Designing a minibinder for a DUF306 domain-containing protein

The target is a DUF306 domain-containing protein: MKNILVLLLIGITILSCSNDDDVANPTNCDFTTLVDASEYADAPSDQVTINSVTIADNCLKINFGASGCDGNTWELKLIDSENVFESNPPQRNLRLSLRNEEACQAFITQELDFDISNLQVEGNQVLLNITNSDQSILYEY

The starting binder: SGSARELRRAQMRIIWEMIAEAVKNGDYEEAKEIANMVIEALSTRLLNEMVLEAERFIEDAESEEERRIRLEALDLFFREQMRARRRRKQ

The predicted pose of the binder on its target:
Amino acid sequence: MKNILVLLLIGITILSCSNDDDVANPTNCDFTTLVDASEYADAPSDQVTINSVTIADNCLKINFGASGCDGNTWELKLIDSENVFESNPPQRNLRLSLRNEEACQAFITQELDFDISNLQVEGNQVLLNITNSDQSILYEY
Amino acid sequence: SGSARELRRAQMRIIWEMIAEAVKNGDYEEAKEIANMVIEALSTRLLNEMVLEAERFIEDAESEEERRIRLEALDLFFREQMRARRRRKQ
Repeated sequence: MKNILVLLLIGITILSCSNDDDVANPTNCDFTTLVDASEYADAPSDQVTINSVTIADNCLKINFGASGCDGNTWELKLIDSENVFESNPPQRNLRLSLRNEEACQAFITQELDFDISNLQVEGNQVLLNITNSDQSILYEY
Repeated sequence: SGSARELRRAQMRIIWEMIAEAVKNGDYEEAKEIANMVIEALSTRLLNEMVLEAERFIEDAESEEERRIRLEALDLFFREQMRARRRRKQ
């Protein structure tokens, strides 16, 4: 099992040097944004406060908070609904999913970067609505 | 070339099948070991490609039970990815 896995990982790394589709979307963001209508509806929705959102270099930086102990066991996903609304600019709905099993009462703040390059649509911009709150941010590219 | 990208995606699919099989059998420590080896070996960009392949893997499930197992595998991967990030940020 481990030998096969190591060979697969080596192969993936070597093959990434010749990828003609990846040059357009460089990224050093922490996580991928998931585009999935069922996960948008069903993923955990424990209470999360969105403090701020910013975009740089195809990364959506989200500063957020929730109750907890230290936040080290939180599970976070950023999920797009798969719906692209016909407006000018086009719009997408995103939700920050939190699974929080920490029982303490401390208010913990964290900041994560999500790659949003897979949310690009025809044209050069899309308005991203963060549906946990009333916050929206224009993604220009 | 497009053939390199297709071969890379096929290899990523095999890895997802390994994680999902471990989850199906209740072998969660094995699933975590596989996930952590992937997270340690691949760049952030390739890890993003792994997640995109997971979306296709889940979509291709032929039953609701299989889909739930594949979703559980992805959730396990996200948890391990989050843990790894926290270790690097300390």

All structures and binding changes here are computed predictions, and none has been checked by measurement.

Trial 1. The binder's D75, on helix 4, forms a salt bridge with target K77 but lies near the like-charged E39. What does D75W do?

Result: It is predicted to weaken binding greatly, leaving no reliable model of the complex. Losing the bridge, adding a bulky ring, or both may be responsible. The starting design remains the template, the best so far, on which each trial builds.

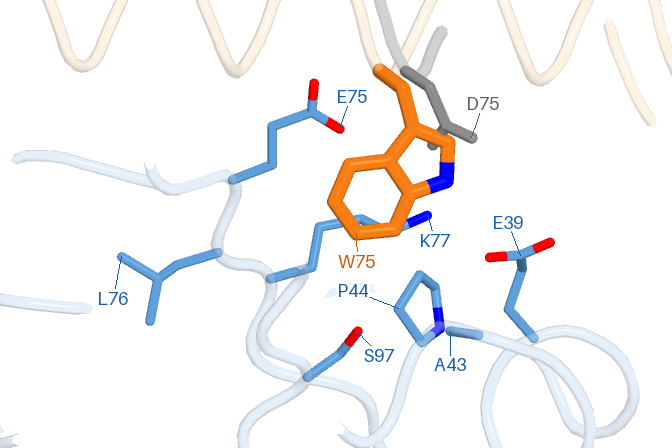
D75W near target E39 and K77, with the old side chain gray, the new one orange and target residues blue. Only one of the repeated predictions is pictured each time, with dashes for its possible hydrogen bonds; the text goes by what most predictions agree on, which may be fewer bonds.

Trial 2. On helix 1, binder R8 touches target I12, L15 and S16 and pairs with D22. Binder V38 (helix 2) and L42 (the following loop) meet target L9, and L42 also meets I12. What about R8M/V38I/L42M?

Result: Predicted binding is about unchanged, and the template stays. M8 loses arginine's polar bonds but keeps its packing, which suggests those bonds are dispensable.

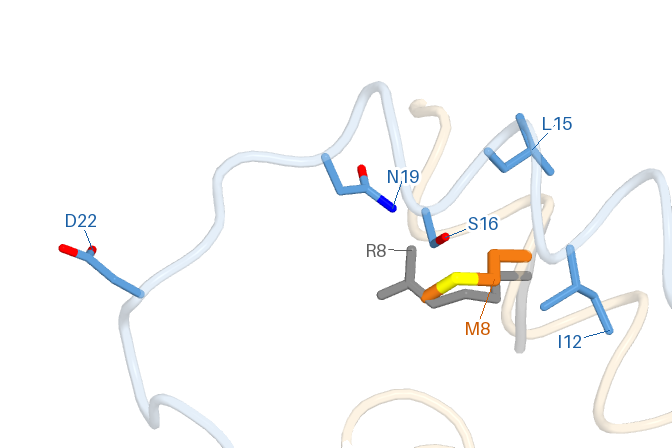
R8M beside target I12, L15, S16 and D22.

Trial 3. Binder L7 (helix 1) grazes target L15, A41 (helix 2) rests on target L9, and R86 (helix 4) hydrogen-bonds to the target backbone at G71, N72 and W74. How does L7A/A41Y/R86S fare?

Result: Binding is predicted to weaken sharply, with no dependable pose. Serine is probably too short to replace arginine's bonds, though the other swaps may contribute.

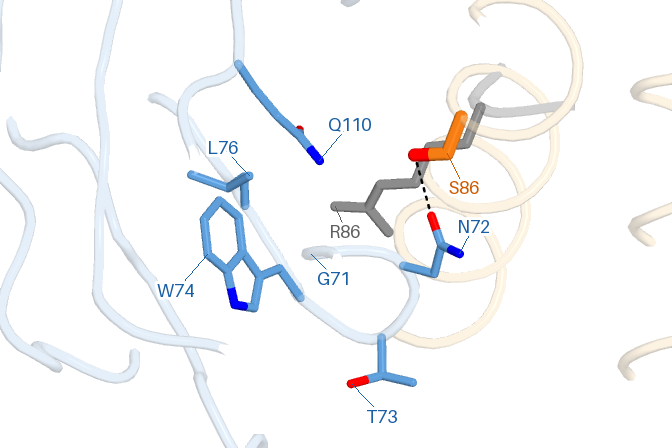
R86S with target G71, N72 and W74.

Trial 4. On helix 2, binder E30 only brushes target M1. Does E30M matter?

Result: Modelled binding hardly moves. M30 makes no lasting contact, so the position seems peripheral, and the swap is not kept.

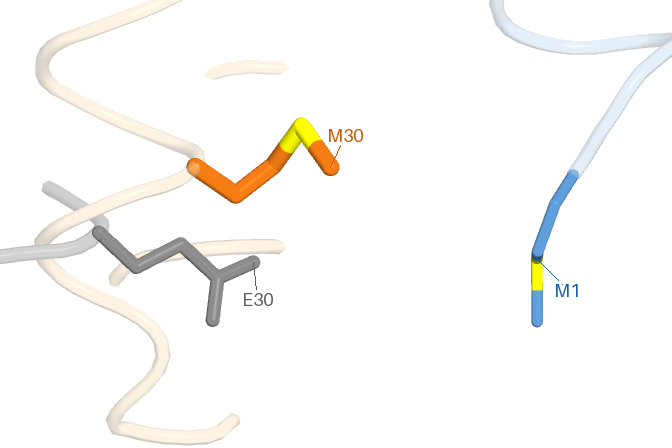
E30M and target M1.

Trial 5. Binder L46, on helix 3, lies against target I12 and S16. What follows from shortening it with L46V?

Result: Binding is predicted to stay level, and the template stands. V46 just skims target L15, but contacts gained elsewhere, such as binder L42 with target S16, may compensate.

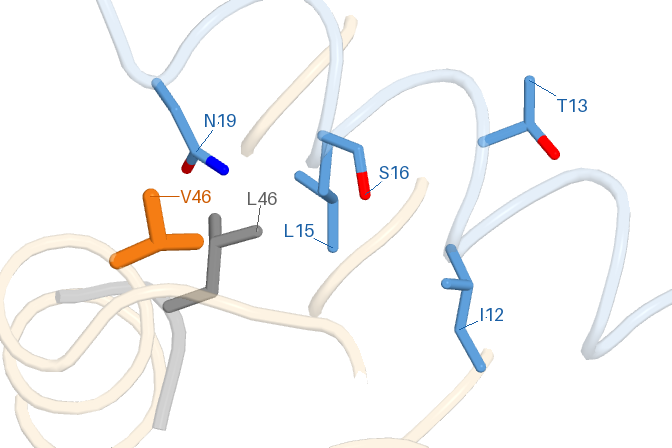
L46V near target I12, L15 and S16.

Trial 6. Along helix 4, binder F78 leans on target K77, R85 pairs with target D30 and covers F31 and L112, and R86 bonds to the backbone around target N72. What happens with F78T/R85M/R86N?

Result: The set is predicted to weaken binding severely, and no trustworthy complex emerges. Removing both arginines' polar bonds is a plausible cause, but no swap is isolated.

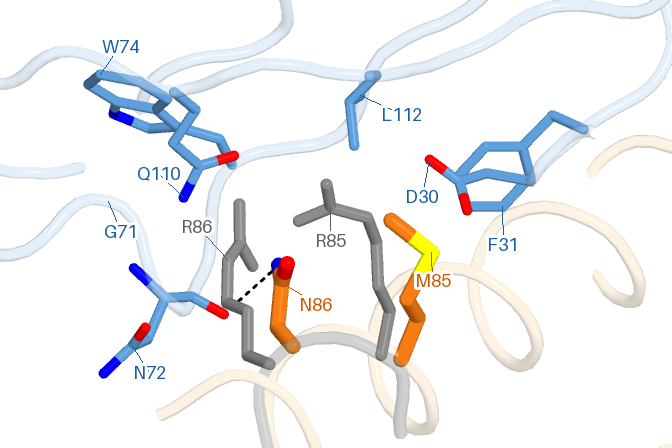
R85M and R86N among target D30, F31, N72 and L112.

Trial 7. Binder L42 contacts target L9 and I12. On helix 3, binder R45 forms a salt bridge with target D22, while E49 sits near that same acid. Where does L42A/R45V/E49D lead?

Result: Predicted binding weakens greatly, and the binder's placement becomes uncertain. Lost hydrophobic bulk and a lost charge pair could both contribute.

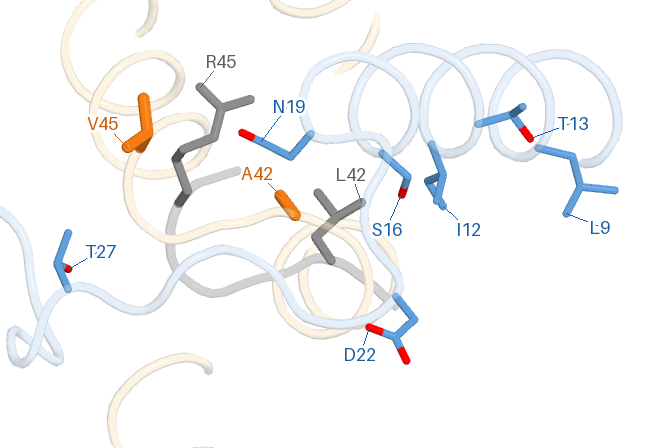
L42A and R45V with target L9, I12 and D22.

Trial 8. Binder R8 lies along target I12, L15 and S16, bonds to the L15 backbone and pairs with D22. What does R8K, which keeps the charge, do?

Result: It is predicted to strengthen binding greatly, and this variant becomes the template. K8 touches only target L15, and the binder settles differently, bringing its L7 onto target I14 and its T44 to target D115. The gain may come from that repositioning, since lysine's own contacts do not explain it.

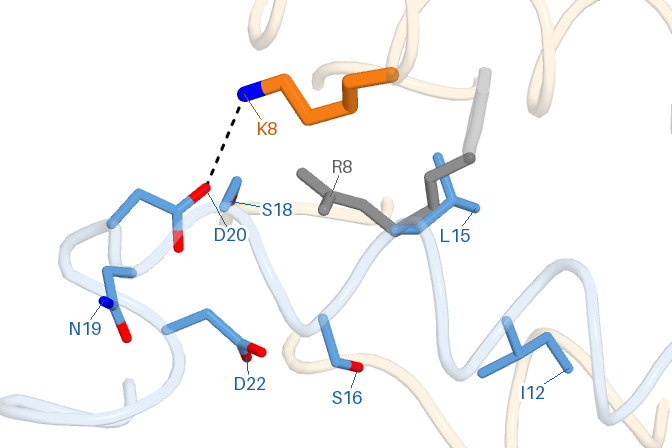
R8K beside target I12, L15, S16 and D22.

Trial 9. On helix 3, binder E55 now rests against target L34 and D36, close to the negative charges of target D36 and E82. How does E55D compare?

Result: Binding is predicted to weaken markedly. The shorter acid loses the packing yet stays near both charges, so it probably suffers the repulsion with nothing to offset it.

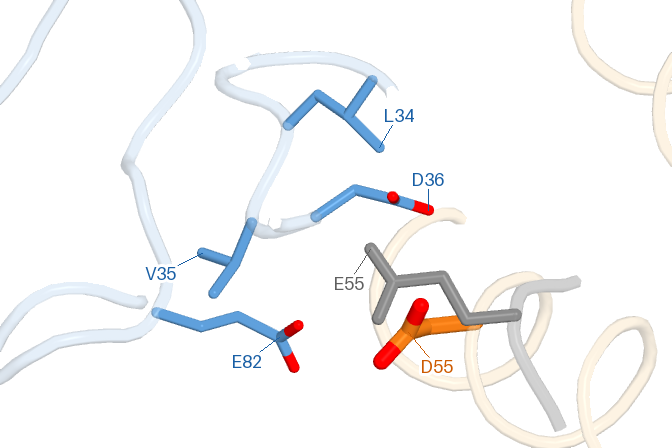
E55D near target L34, D36 and E82.

Trial 10. Binder L42 now touches target L15. On helix 4, Q81 contacts target F31 and hydrogen-bonds to T32, and R85 pairs with target D30. What comes of L42V/Q81L/R85E?

Result: Modelled binding is far weaker, with no credible pose. An acid facing target D30 is a likely liability, although its effect cannot be separated from the others.

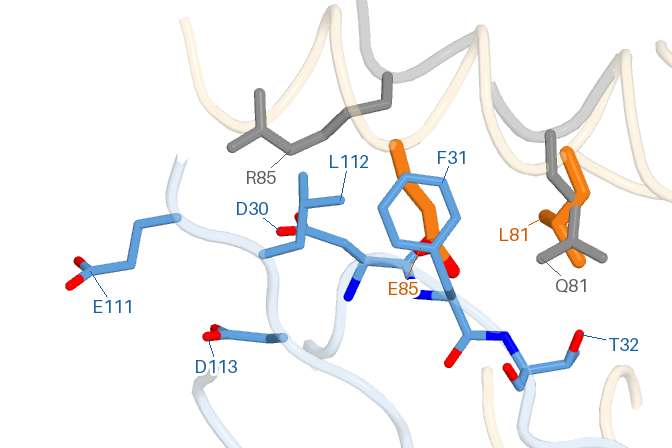
Q81L and R85E, overlaid on the template's pose, with target D30, F31 and T32.

Trial 11. Where the loop enters helix 3, binder L42 meets target L15, S43 hydrogen-bonds to target D22, and R45 now pairs with target D21. What would you expect from L42F/S43A/R45E?

Result: These swaps are predicted to weaken binding heavily, and the complex cannot be placed reliably. Together they remove polar partners for an acidic target loop and add negative charge, which probably repels it.

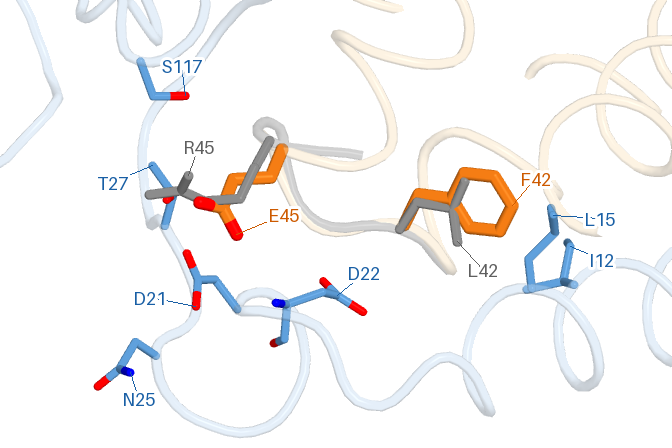
L42F and R45E, overlaid on the template's pose, with target L15, D21 and D22.

Trial 12. Binder E55 sits against target L34 and the acidic D36. On helix 4, L71 has no stable partner, and F78 touches target L34 and K77. What does E55Q/L71K/F78L bring?

Result: Binding is predicted to strengthen, and all three swaps join the template. Q55 contacts target L34 and V35 and bonds to the V35 backbone. K71 forms salt bridges with target D36 and E39 and a hydrogen bond with S38, while L78 still meets target K77. A better charge match to this acidic patch is the likely reason, though the credit belongs to the set.

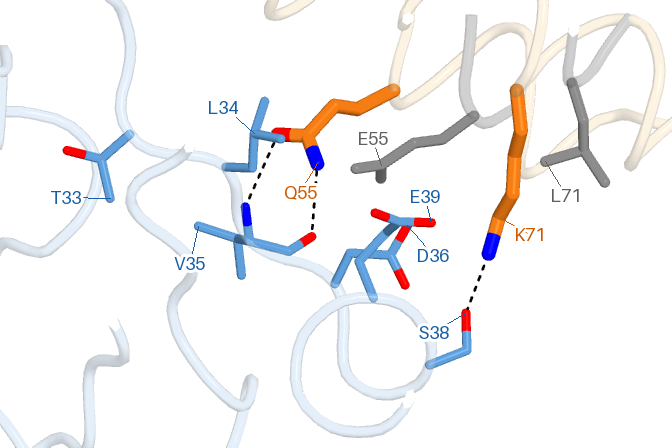
E55Q and L71K with target V35, D36, S38 and E39.

Trial 13. Binder G2 (helix 1) has no regular contact, T44 (helix 3) touches target N28, and M82 (helix 4) nestles against target F31, L76 and L112. How does G2E/T44N/M82L do?

Result: Predicted binding is much the same, so the template holds. N44 adds a bond to the backbone of target C29, and L82 retains target F31 and L112, suggesting that leucine can serve there too.

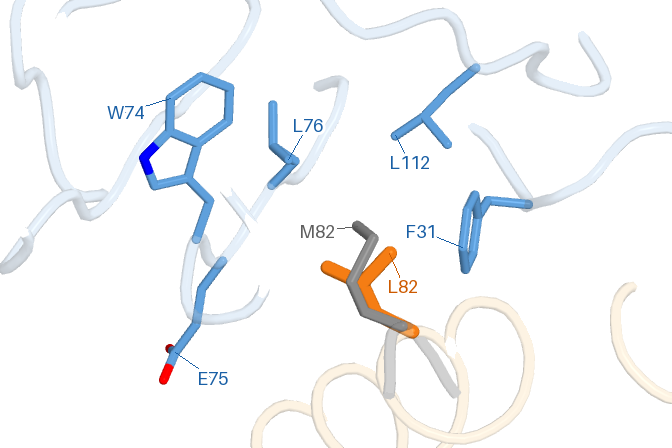
M82L among target F31, L76 and L112.

Trial 14. Binder I15, on helix 1, contacts target L8, while D75 and R79, on helix 4, pair with target K77 and E75 respectively. What about I15N/D75Q/R79H?

Result: A large weakening of binding is predicted. Q75 and H79 keep their partners but lose the salt bridges, N15 only grazes target L9, and helix 1 slips off target L15. Both the charge pairs and the hydrophobic contact may matter.

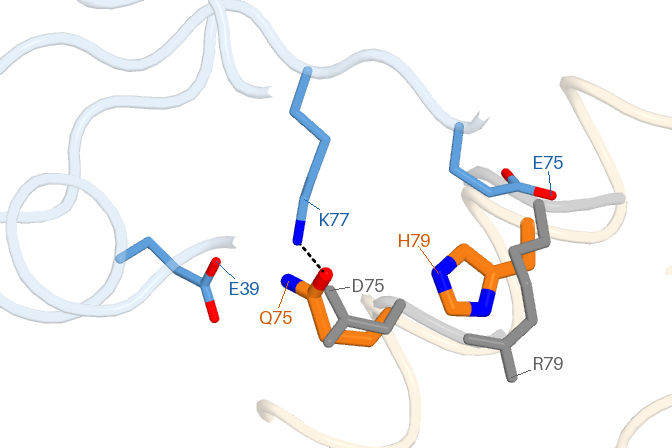
D75Q and R79H facing target E39, E75 and K77.

Trial 15. Binder K8 touches target L15. What happens when K8R restores the original residue?

Result: Binding is predicted to be about unchanged, and lysine stays. R8 keeps target L15 and regains the bridge to D22. Lysine's earlier advantage therefore seems to depend on the surrounding sequence or pose.

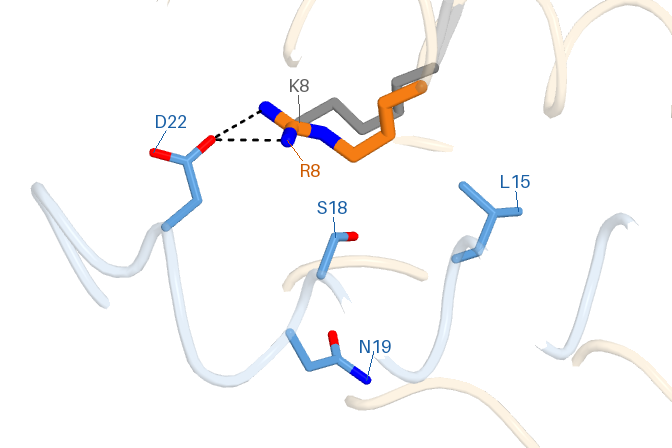
K8R near target L15 and D22.

Trial 16. On helix 3, binder N48 hydrogen-bonds to target T32, and V51 rests against it. On helix 4, L74 brushes target L34. What does enlarging all three with N48Q/V51Q/L74F do?

Result: It is predicted to weaken binding greatly. The glutamines bond to target C29, D30 and T32, and F74 reaches target L34, but the pose changes and helix 1 loses target L15. The added bulk may gain local contacts at the expense of the overall fit.

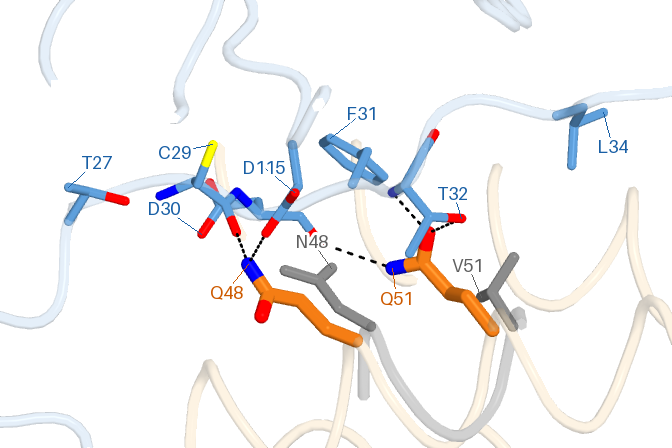
N48Q and V51Q with target C29, D30 and T32.

Trial 17. Binder G2 and N25, at opposite ends of helix 1, make no persistent contact, and the terminal Q90 skims target N72. Does G2E/N25E/Q90R make a difference?

Result: Computed binding stays level, and the swaps are left out. The new side chains engage the target no more than the old, which probably explains it.

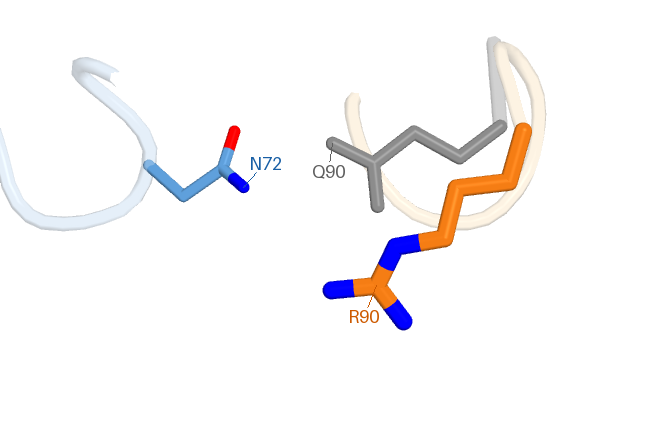
Q90R and target N72.

Trial 18. Binder L46 now only lightly meets target L15 and S16. How is the aromatic ring of L46Y received?

Result: Little change in binding is predicted, and the template is retained. Y46 reaches target T13 as the binder shifts. Helix 1 gives up target L15 but gains L5 and L9, apparently an even trade.

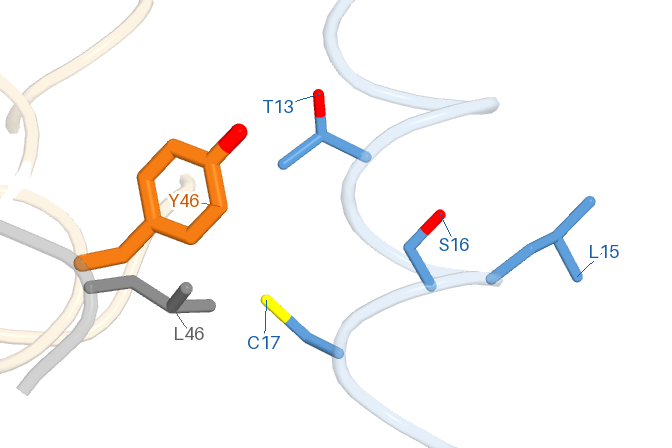
L46Y beside target T13, L15 and S16.

Trial 19. Binder E30 grazes target K2 and I4, A41 sits on target I12, and R86 bonds to the target backbone at G71, N72 and W74. What follows from E30A/A41Y/R86P?

Result: Binding is predicted to weaken. Y41 still touches target I12, but A30 and P86 hold no contact. Proline cannot make arginine's bonds and tends to disrupt helices, a plausible cause, though the other swaps may share the cost.

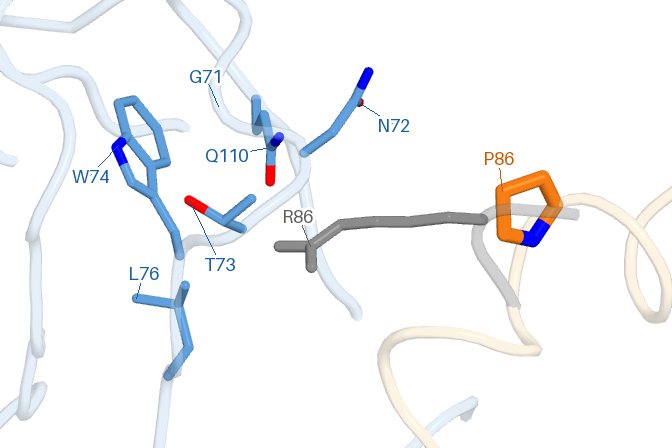
R86P with target G71, N72 and W74.

The best design overall is that of trial 12, which carries R8K/E55Q/L71K/F78L and is predicted to bind far more strongly than the start: SGSARELKRAQMRIIWEMIAEAVKNGDYEEAKEIANMVIEALSTRLLNEMVLEAQRFIEDAESEEERRIRKEALDLFLREQMRARRRRKQ

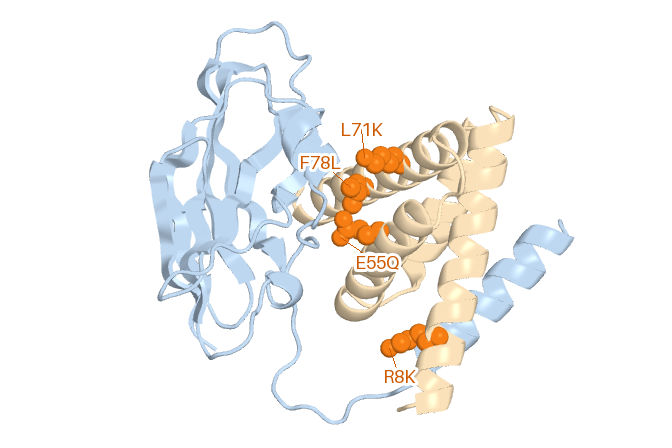
The final complex, with the target pale blue, the binder pale orange and side chains that differ from the start as orange spheres.

What, then, does this target want? Against its hydrophobic N-terminal helix, the predictions favor a largely nonpolar face, supplied by binder L7, M12, I15, M18, I34, M37, V38, A41 and L42. Binder position 8 takes lysine, with arginine about equal in the final setting. Around target T32, the compact binder residues N48 and V51 are preferred to the bulkier combination tried.

Near target D36 and E39, the predictions favor a neutral glutamine at binder position 55 together with lysine at 71. Further along helix 4, they favor binder D75, R79 and R85 opposite target K77, E75 and D30, hydrophobic side chains at 78 and 82, and an arginine at 86 that reaches the target backbone. Much of this rests on grouped swaps. With that caution, they argue against placing acids opposite the target's acidic loops, shortening the acid at 55, putting a bulky ring at 75, or stripping helix 4 of its charged contacts.